User: The target is a cadmium efflux system accessory protein from Actinomycetota, and the binder is a 74-residue minibinder.

Target sequence: MRKQTDPPVCEVDCVHADKVDELRPVVGGLNGVGEAVANLADDTRFKVLYALSQSELCVCDVAAVVGATTAATSYHLRLLYRTGLVDCRRDGRLVYYRLAEDKMRPVLEAIKSYVLATQVP

Starting binder sequence: MSKEVVKKLAKEMKESYDELDEEFKANPDDAVYAVFAEFDGAGEIPEELDEAINSEEDMAELLSMLWEVIKKLN

Backbone model:
Amino acid sequence: MRKQTDPPVCEVDCVHADKVDELRPVVGGLNGVGEAVANLADDTRFKVLYALSQSELCVCDVAAVVGATTAATSYHLRLLYRTGLVDCRRDGRLVYYRLAEDKMRPVLEAIKSYVLATQVP
Amino acid sequence: MSKEVVKKLAKEMKESYDELDEEFKANPDDAVYAVFAEFDGAGEIPEELDEAINSEEDMAELLSMLWEVIKKLN
């Protein structure tokens, strides 16, 4: 029960049809964003993907670059491989991983830039 | 994670593992993962194992179990 002088009661219809109609097709077209972000939503997995965006690497080199165990690195490579973000090739001695989705490269750079901007005054 | 399913997968992986260069096999974790990744990419990982890999620790356990079987198959 609210006091009679309380002003938080909504005084208007909360739906502004002109703004909603303009935004609905733009916002409604943003499907799959949660899944795409989830693919990047782990510090180790982001580092793995970023490293592979810079160079083709075997699992041991990826592990060394990101500072993770081979098992941890393998887990993240598996997730990235299954999503199609990385692929691999065998060269007779080693299996090398690489970024498979070129459209992801500018996304990775943007996230890196944002994080760095928020960490340094 | 069923030892029986892991043993079956390891046996299927053995030939591919043996085809790797000896230098690469000096680090068994890297070698075992490389073959596992080929099988995974080909859709050859049993559903039971696929559903069991939900963490870095699950992967570590799986790789260790696969290696224990593979090293004894000679």

What is the site like?

Advisor: It combines a helical surface, including Thr70, Ala71, Tyr75, His76, Arg78 and Arg82, with strands carrying Cys88 to Arg90, Leu94, Val95 and Tyr97. Arg93 lies in a loop between the strands. Each variant is ranked against the baseline, the best design so far. All structures and binding effects here are computed predictions, not experimental measurements.

User: What does Ser55Tyr do to the starting binder?

Advisor: Ser55 sits in a binder loop and only grazes the target's Tyr75. With tyrosine, predicted affinity is lower. No reliable binding pose emerges; the large ring may be hard to accommodate there.

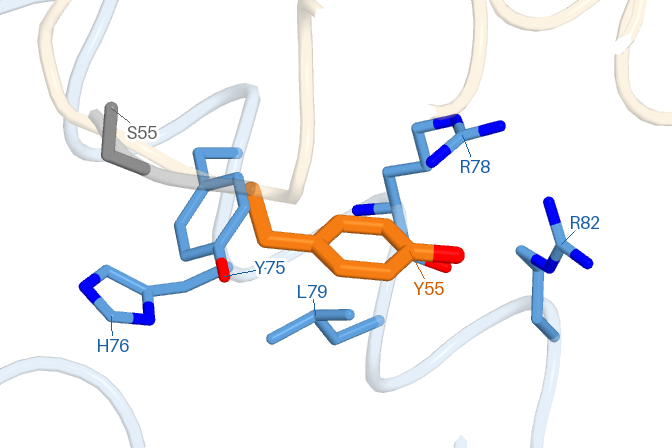
Ser55Tyr is overlaid on the earlier pose near target Tyr75 and His76, with the old side chain gray, the new one orange and target residues blue. Here and below, any dashes link polar atoms that lie close in one sampled model; the discussion ignores those that don't recur across predictions.

User: And Phe24Met, in the binder's second helix?

Advisor: Phe24 rests against target Leu94. Predicted affinity is about the same, so the baseline stays. Methionine touches both Leu94 and Arg93, while binder Asp30 loses contact with target Cys60. Either hydrophobic side chain seems adequate.

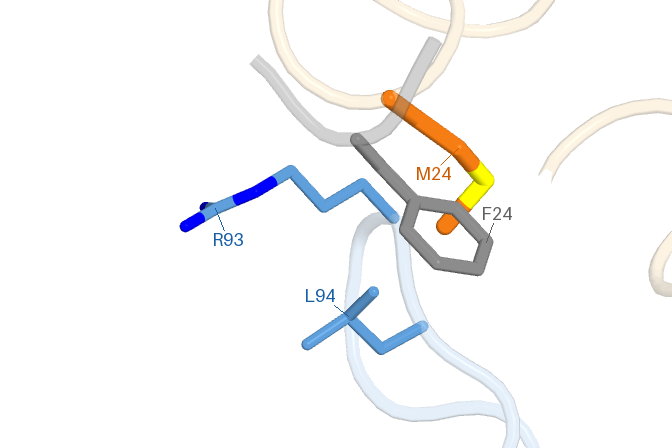
Phe24Met is shown beside target Arg93 and Leu94.

User: What about Met59Val + Leu63Phe?

Advisor: In the binder's fifth helix, Met59 lies against target Ser74, Tyr75 and Arg78, and Leu63 against Ala71. The pair lowers predicted affinity and leaves the pose uncertain. Valine may be too short or phenylalanine too bulky, but their effects cannot be separated.

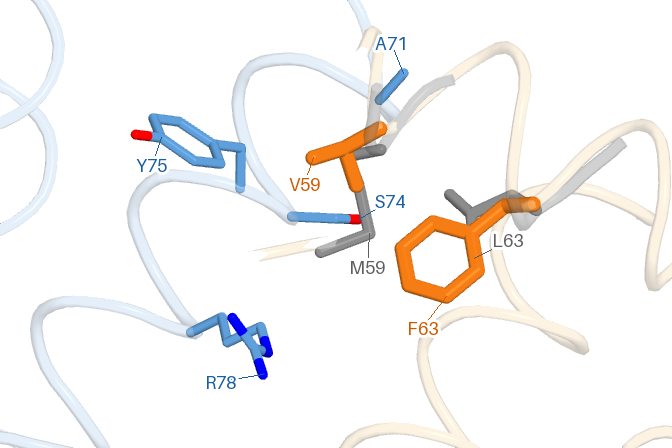
Met59Val + Leu63Phe is overlaid on the earlier pose near target Ala71, Ser74, Tyr75 and Arg78.

User: How does Met59Leu fare alone?

Advisor: This replaces the same contact with target Ser74, Tyr75 and Arg78. Predicted affinity is lower, and the binder cannot be placed confidently. Leucine is similarly hydrophobic, which suggests that methionine's flexible, unbranched shape matters.

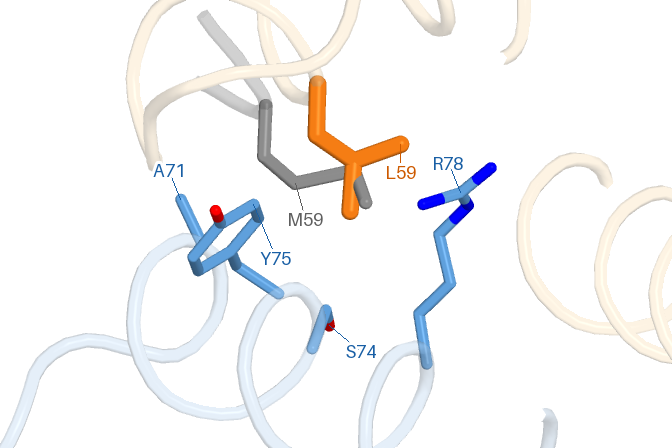
Met59Leu is shown with target Ala71, Ser74, Tyr75 and Arg78.

User: What happens with Ala34Asn + Asp50Gln?

Advisor: Ala34, in the binder's third helix, touches target Val95, and Asp50, in the fourth, forms salt bridges with target Arg78 and Arg82. Predicted affinity is higher, making this design the baseline. Asn34 hydrogen-bonds to the target backbone at Arg93 and Val95 and leans on Leu94. Gln50 trades the salt bridges for a hydrogen bond to Arg82, and binder Ala37 now meets Val95. An amide suits exposed backbone groups, a plausible source of the gain, though neither change is tested alone.

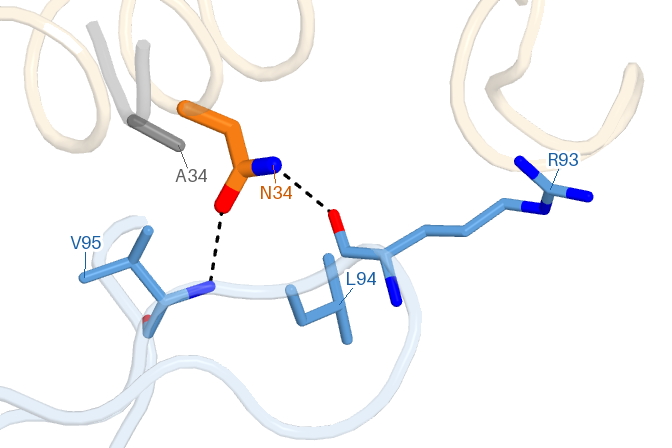
Ala34Asn is shown beside target Arg93, Leu94 and Val95.

User: What does Met59Phe do on that baseline?

Advisor: Here binder Met59 contacts target Ala71, Ser74, Tyr75 and Arg78. Phenylalanine gives lower predicted affinity and no dependable pose. A rigid ring probably cannot follow this surface as methionine does.

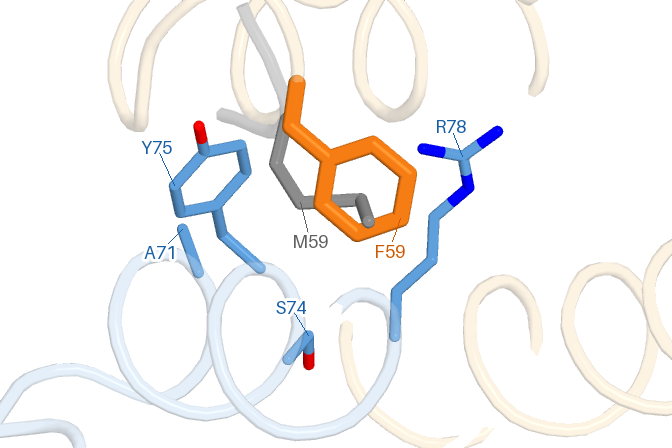
Met59Phe is shown with target Ala71, Ser74, Tyr75 and Arg78.

User: And Phe36Glu?

Advisor: Phe36, in the binder's third helix, only brushes target Arg78. Predicted affinity is far lower, with the pose unresolved. So slight a contact does not explain this; the ring may support the binder's own fold.

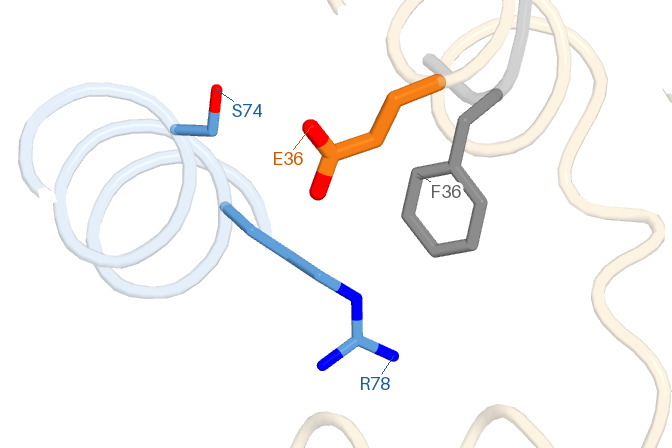
Phe36Glu is overlaid on the earlier pose near target Ser74 and Arg78.

User: How about Asn34Ile + Ser55Asn?

Advisor: Binder Asn34 bonds to the backbone of target Arg93 and Val95, while Ser55 hardly reaches Tyr75. Together the changes give far lower predicted affinity and no trustworthy pose. Isoleucine's side chain cannot make those hydrogen bonds, a likely cost, but Asn55 may also contribute.

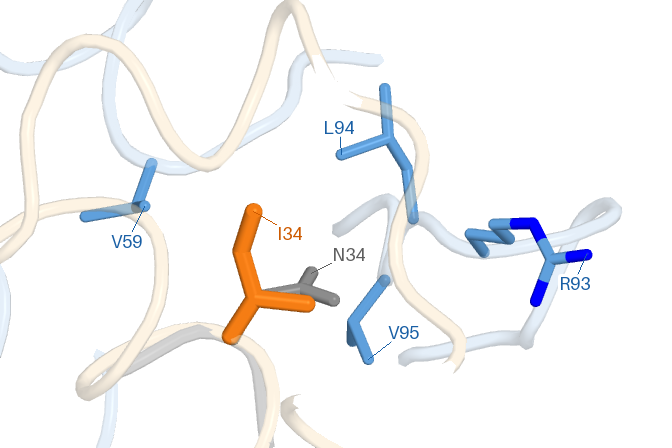
Asn34Ile is overlaid on the earlier pose near target Arg93, Leu94 and Val95.

User: What does Glu38Met do?

Advisor: Glu38, in the binder's third helix, lies against target Arg90 and forms a salt bridge with it. Methionine brings higher predicted affinity and joins the baseline. It contacts target Arg90, Arg93 and Val95, while binder Gln50 gains contact with Arg78. Covering valine and the arginines' hydrocarbon stems apparently outweighs the lost charge pair.

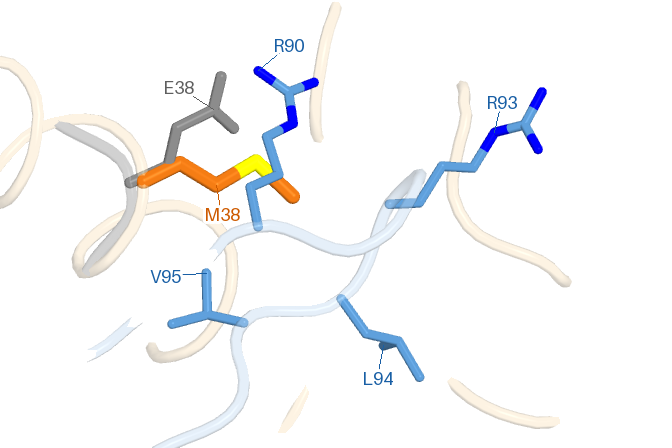
Glu38Met is shown with target Arg90, Arg93 and Val95.

User: And Met38Ala?

Advisor: Binder Met38 spans target Arg90, Arg93 and Val95. Predicted affinity is far lower with alanine, and no clear pose remains. A methyl group is presumably too short to cover that patch.

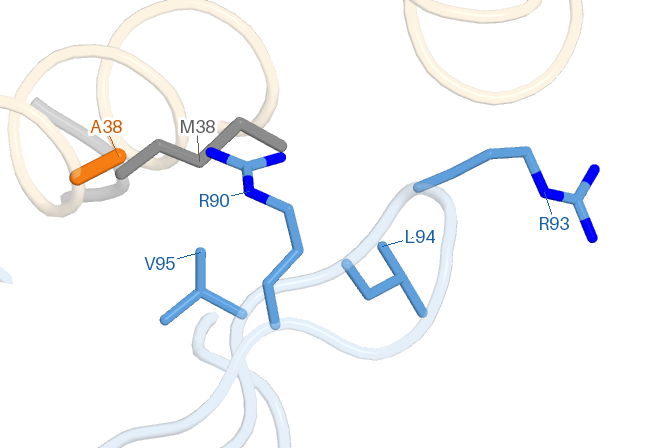
Met38Ala is shown with target Arg90, Arg93 and Val95.

User: What about Glu56Lys, in the binder's fifth helix?

Advisor: Glu56 touches target Ala72 and Tyr75 and hydrogen-bonds to His76, while sitting near the like-charged Asp42. Reversing its charge makes predicted affinity far lower, without a reliable pose. Lysine's side chain cannot accept a hydrogen bond from His76, which may matter more than relieving repulsion.

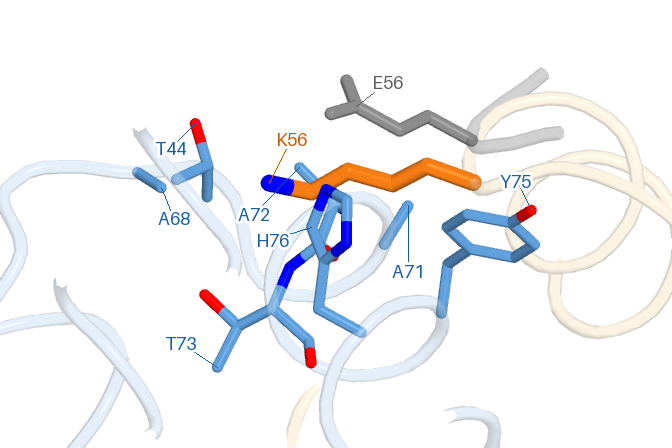
Glu56Lys is overlaid on the earlier pose near target Ala72, Tyr75 and His76.

User: How does Tyr33His + Asn34Glu compare?

Advisor: In the binder's third helix, Tyr33 contacts target Val59, Ser74 and Tyr97, hydrogen-bonding to the last, and Asn34 bonds to the backbone of Arg93 and Val95. This design has far lower predicted affinity and cannot be placed confidently. Histidine has less reach, and glutamate lacks the amide's hydrogen-bond donor; either or both could be responsible.

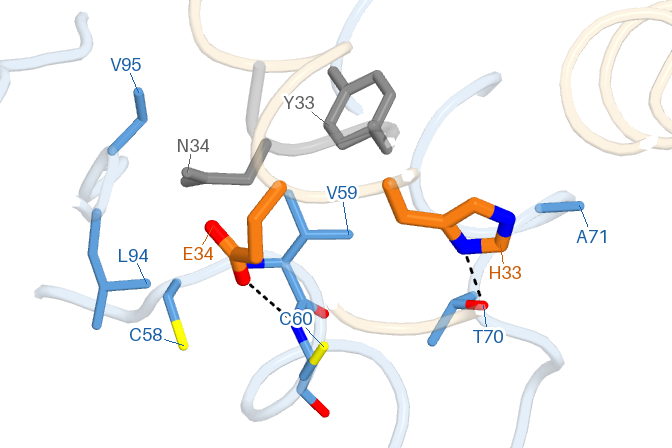
Tyr33His + Asn34Glu is shown near target Val59, Thr70, Leu94 and Val95.

User: What happens with Glu56His?

Advisor: This replaces the binder glutamate that meets target Ala72, Tyr75 and His76. Again predicted affinity is far lower and the pose uncertain. Since histidine is mostly neutral, the results with it and lysine suggest that the carboxylate itself is valuable.

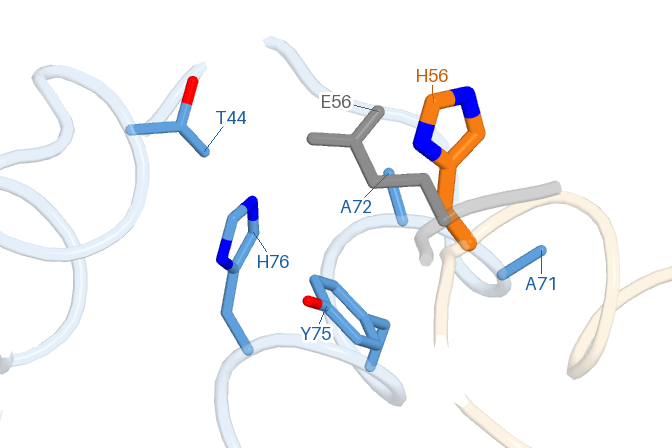
Glu56His is shown with target Ala72, Tyr75 and His76.

User: And Ala37Arg?

Advisor: Ala37, in the binder's third helix, sits against target Val95. Arginine yields far lower predicted affinity, with no convincing pose. It probably crowds the interface and brings positive charge to an arginine-rich surface.

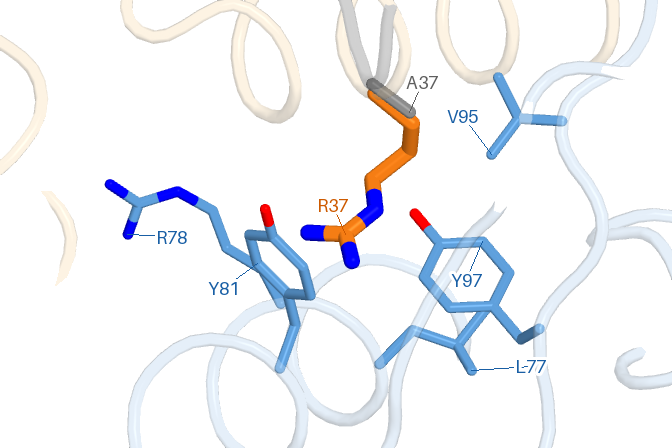
Ala37Arg is overlaid on the earlier pose near target Arg78, Tyr81, Val95 and Tyr97.

User: What about Asp29Glu + Leu63Ile?

Advisor: Asp29, in the binder's third helix, touches target Thr70, and Leu63 touches Ala71. Predicted affinity is far lower. Neither new residue keeps a steady target contact, and binder Tyr33 gains Thr70 but loses its packing and hydrogen bond with Tyr97. Exact length or branching seems important, though which change matters is unknown.

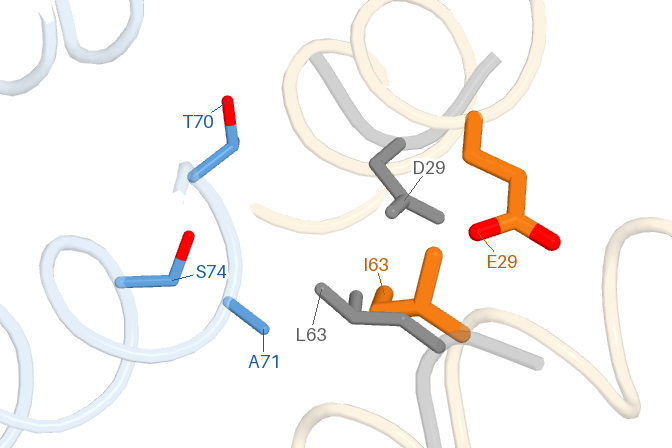
Asp29Glu + Leu63Ile is shown with target Thr70, Ala71 and Ser74.

User: How does Met38Gln fare?

Advisor: The baseline's Met38 covers target Arg90, Arg93 and Val95. With glutamine, predicted affinity is lower. It touches and hydrogen-bonds to Arg90 but gives up the other contacts, suggesting again that nonpolar coverage serves better here than a polar interaction.

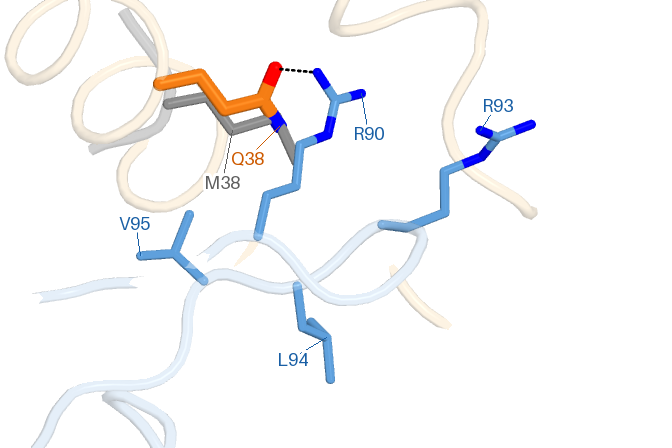
Met38Gln is shown with target Arg90, Arg93 and Val95.

User: What does Gly41Met do?

Advisor: Gly41, in the binder's third helix, makes only glancing contact with target Tyr81. Predicted affinity is higher, and the change is carried forward. Met41 reaches target Cys88, Arg89 and Val95, although binder Gln50 stops packing against Arg78. The long side chain likely fills space over the strands that glycine leaves empty.

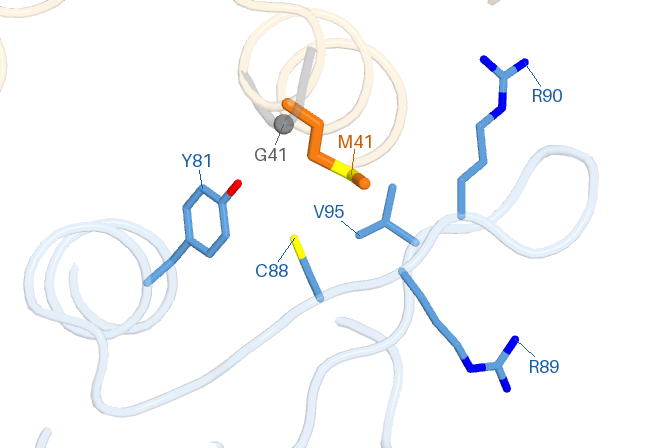
Gly41Met is shown with target Tyr81, Cys88, Arg89 and Val95.

User: And Asp40Pro, next door?

Advisor: Binder Asp40 forms a salt bridge with target Arg78. Proline leaves predicted affinity far lower. It touches Tyr81 instead, and the pose shifts: binder Asp29 and Asp30 lose their interactions with Thr70, Tyr33 exchanges Val59 for Thr70, and binder Ile45 meets Arg78. Both the lost charge pair and proline's tendency to distort helices could contribute.

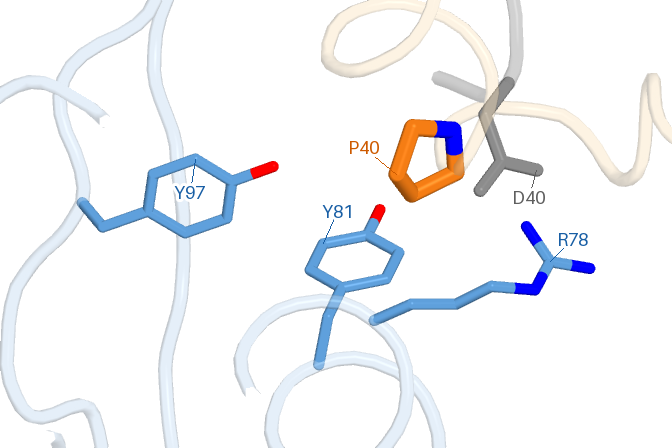
Asp40Pro is shown with target Arg78, Tyr81 and Tyr97.

User: What about Phe36Gln?

Advisor: Binder Phe36 has only marginal contact with target Arg78. Predicted affinity is far lower with glutamine, and no firm pose emerges. The contacts again offer little explanation, but similar results for neutral and charged replacements fit a structural role for the hydrophobic ring.

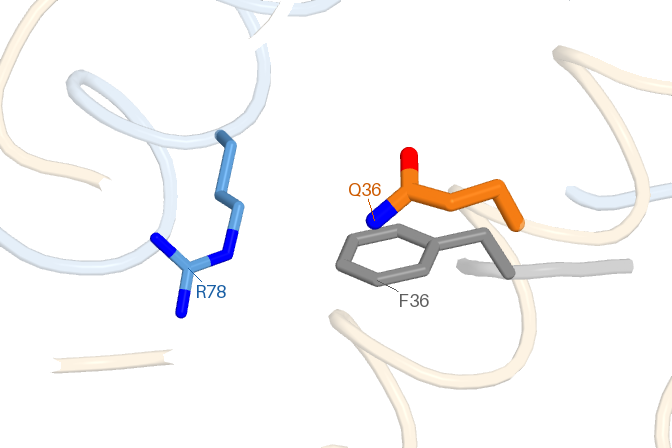
Phe36Gln is overlaid on the earlier pose near target Arg78.

User: Which design ranks highest overall?

Advisor: The one carrying Ala34Asn + Glu38Met + Gly41Met + Asp50Gln. Its predicted affinity is far higher than the starting binder's, and its interface is modelled with confidence. In this complex, binder Met38 rests on Arg90, Met41 covers Cys88, Arg89 and Val95, and Gln50 hydrogen-bonds to Arg78 and Arg82.

Final binder sequence: MSKEVVKKLAKEMKESYDELDEEFKANPDDAVYNVFAMFDMAGEIPEELQEAINSEEDMAELLSMLWEVIKKLN

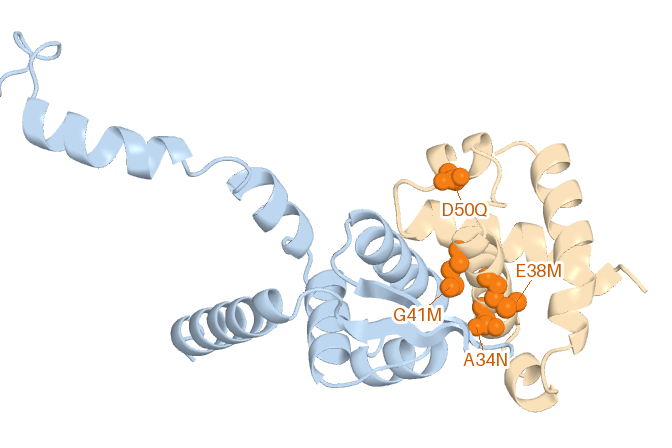
The whole final complex shows the target in pale blue and the binder in pale orange, with side chains that differ from the start as orange spheres.

User: So what does this target want from a binder?

Advisor: The predictions favor an interface carried by the binder's third and fifth helices. Facing the target's strands, they favor long, flexible, nonpolar side chains at binder positions 38 and 41, a small one at 37, and tyrosine at 33 to reach target Tyr97. An amide at 34 suits the target's backbone, though its gain is seen only alongside Gln50.

Facing the target's helices, they favor methionine at binder position 59, glutamate at 56 for His76, and aspartate at 40 for Arg78, with Asp29 and Leu63 kept against Thr70 and Ala71. Position 24 accepts phenylalanine or methionine.

They disfavor branched or aromatic replacements at 59, short or polar ones at 38, lysine or histidine at 56, arginine at 37 and proline at 40. Tyrosine at 55 and polar replacements for Phe36 also lower predicted affinity, so a residue with little target contact is not necessarily free to change.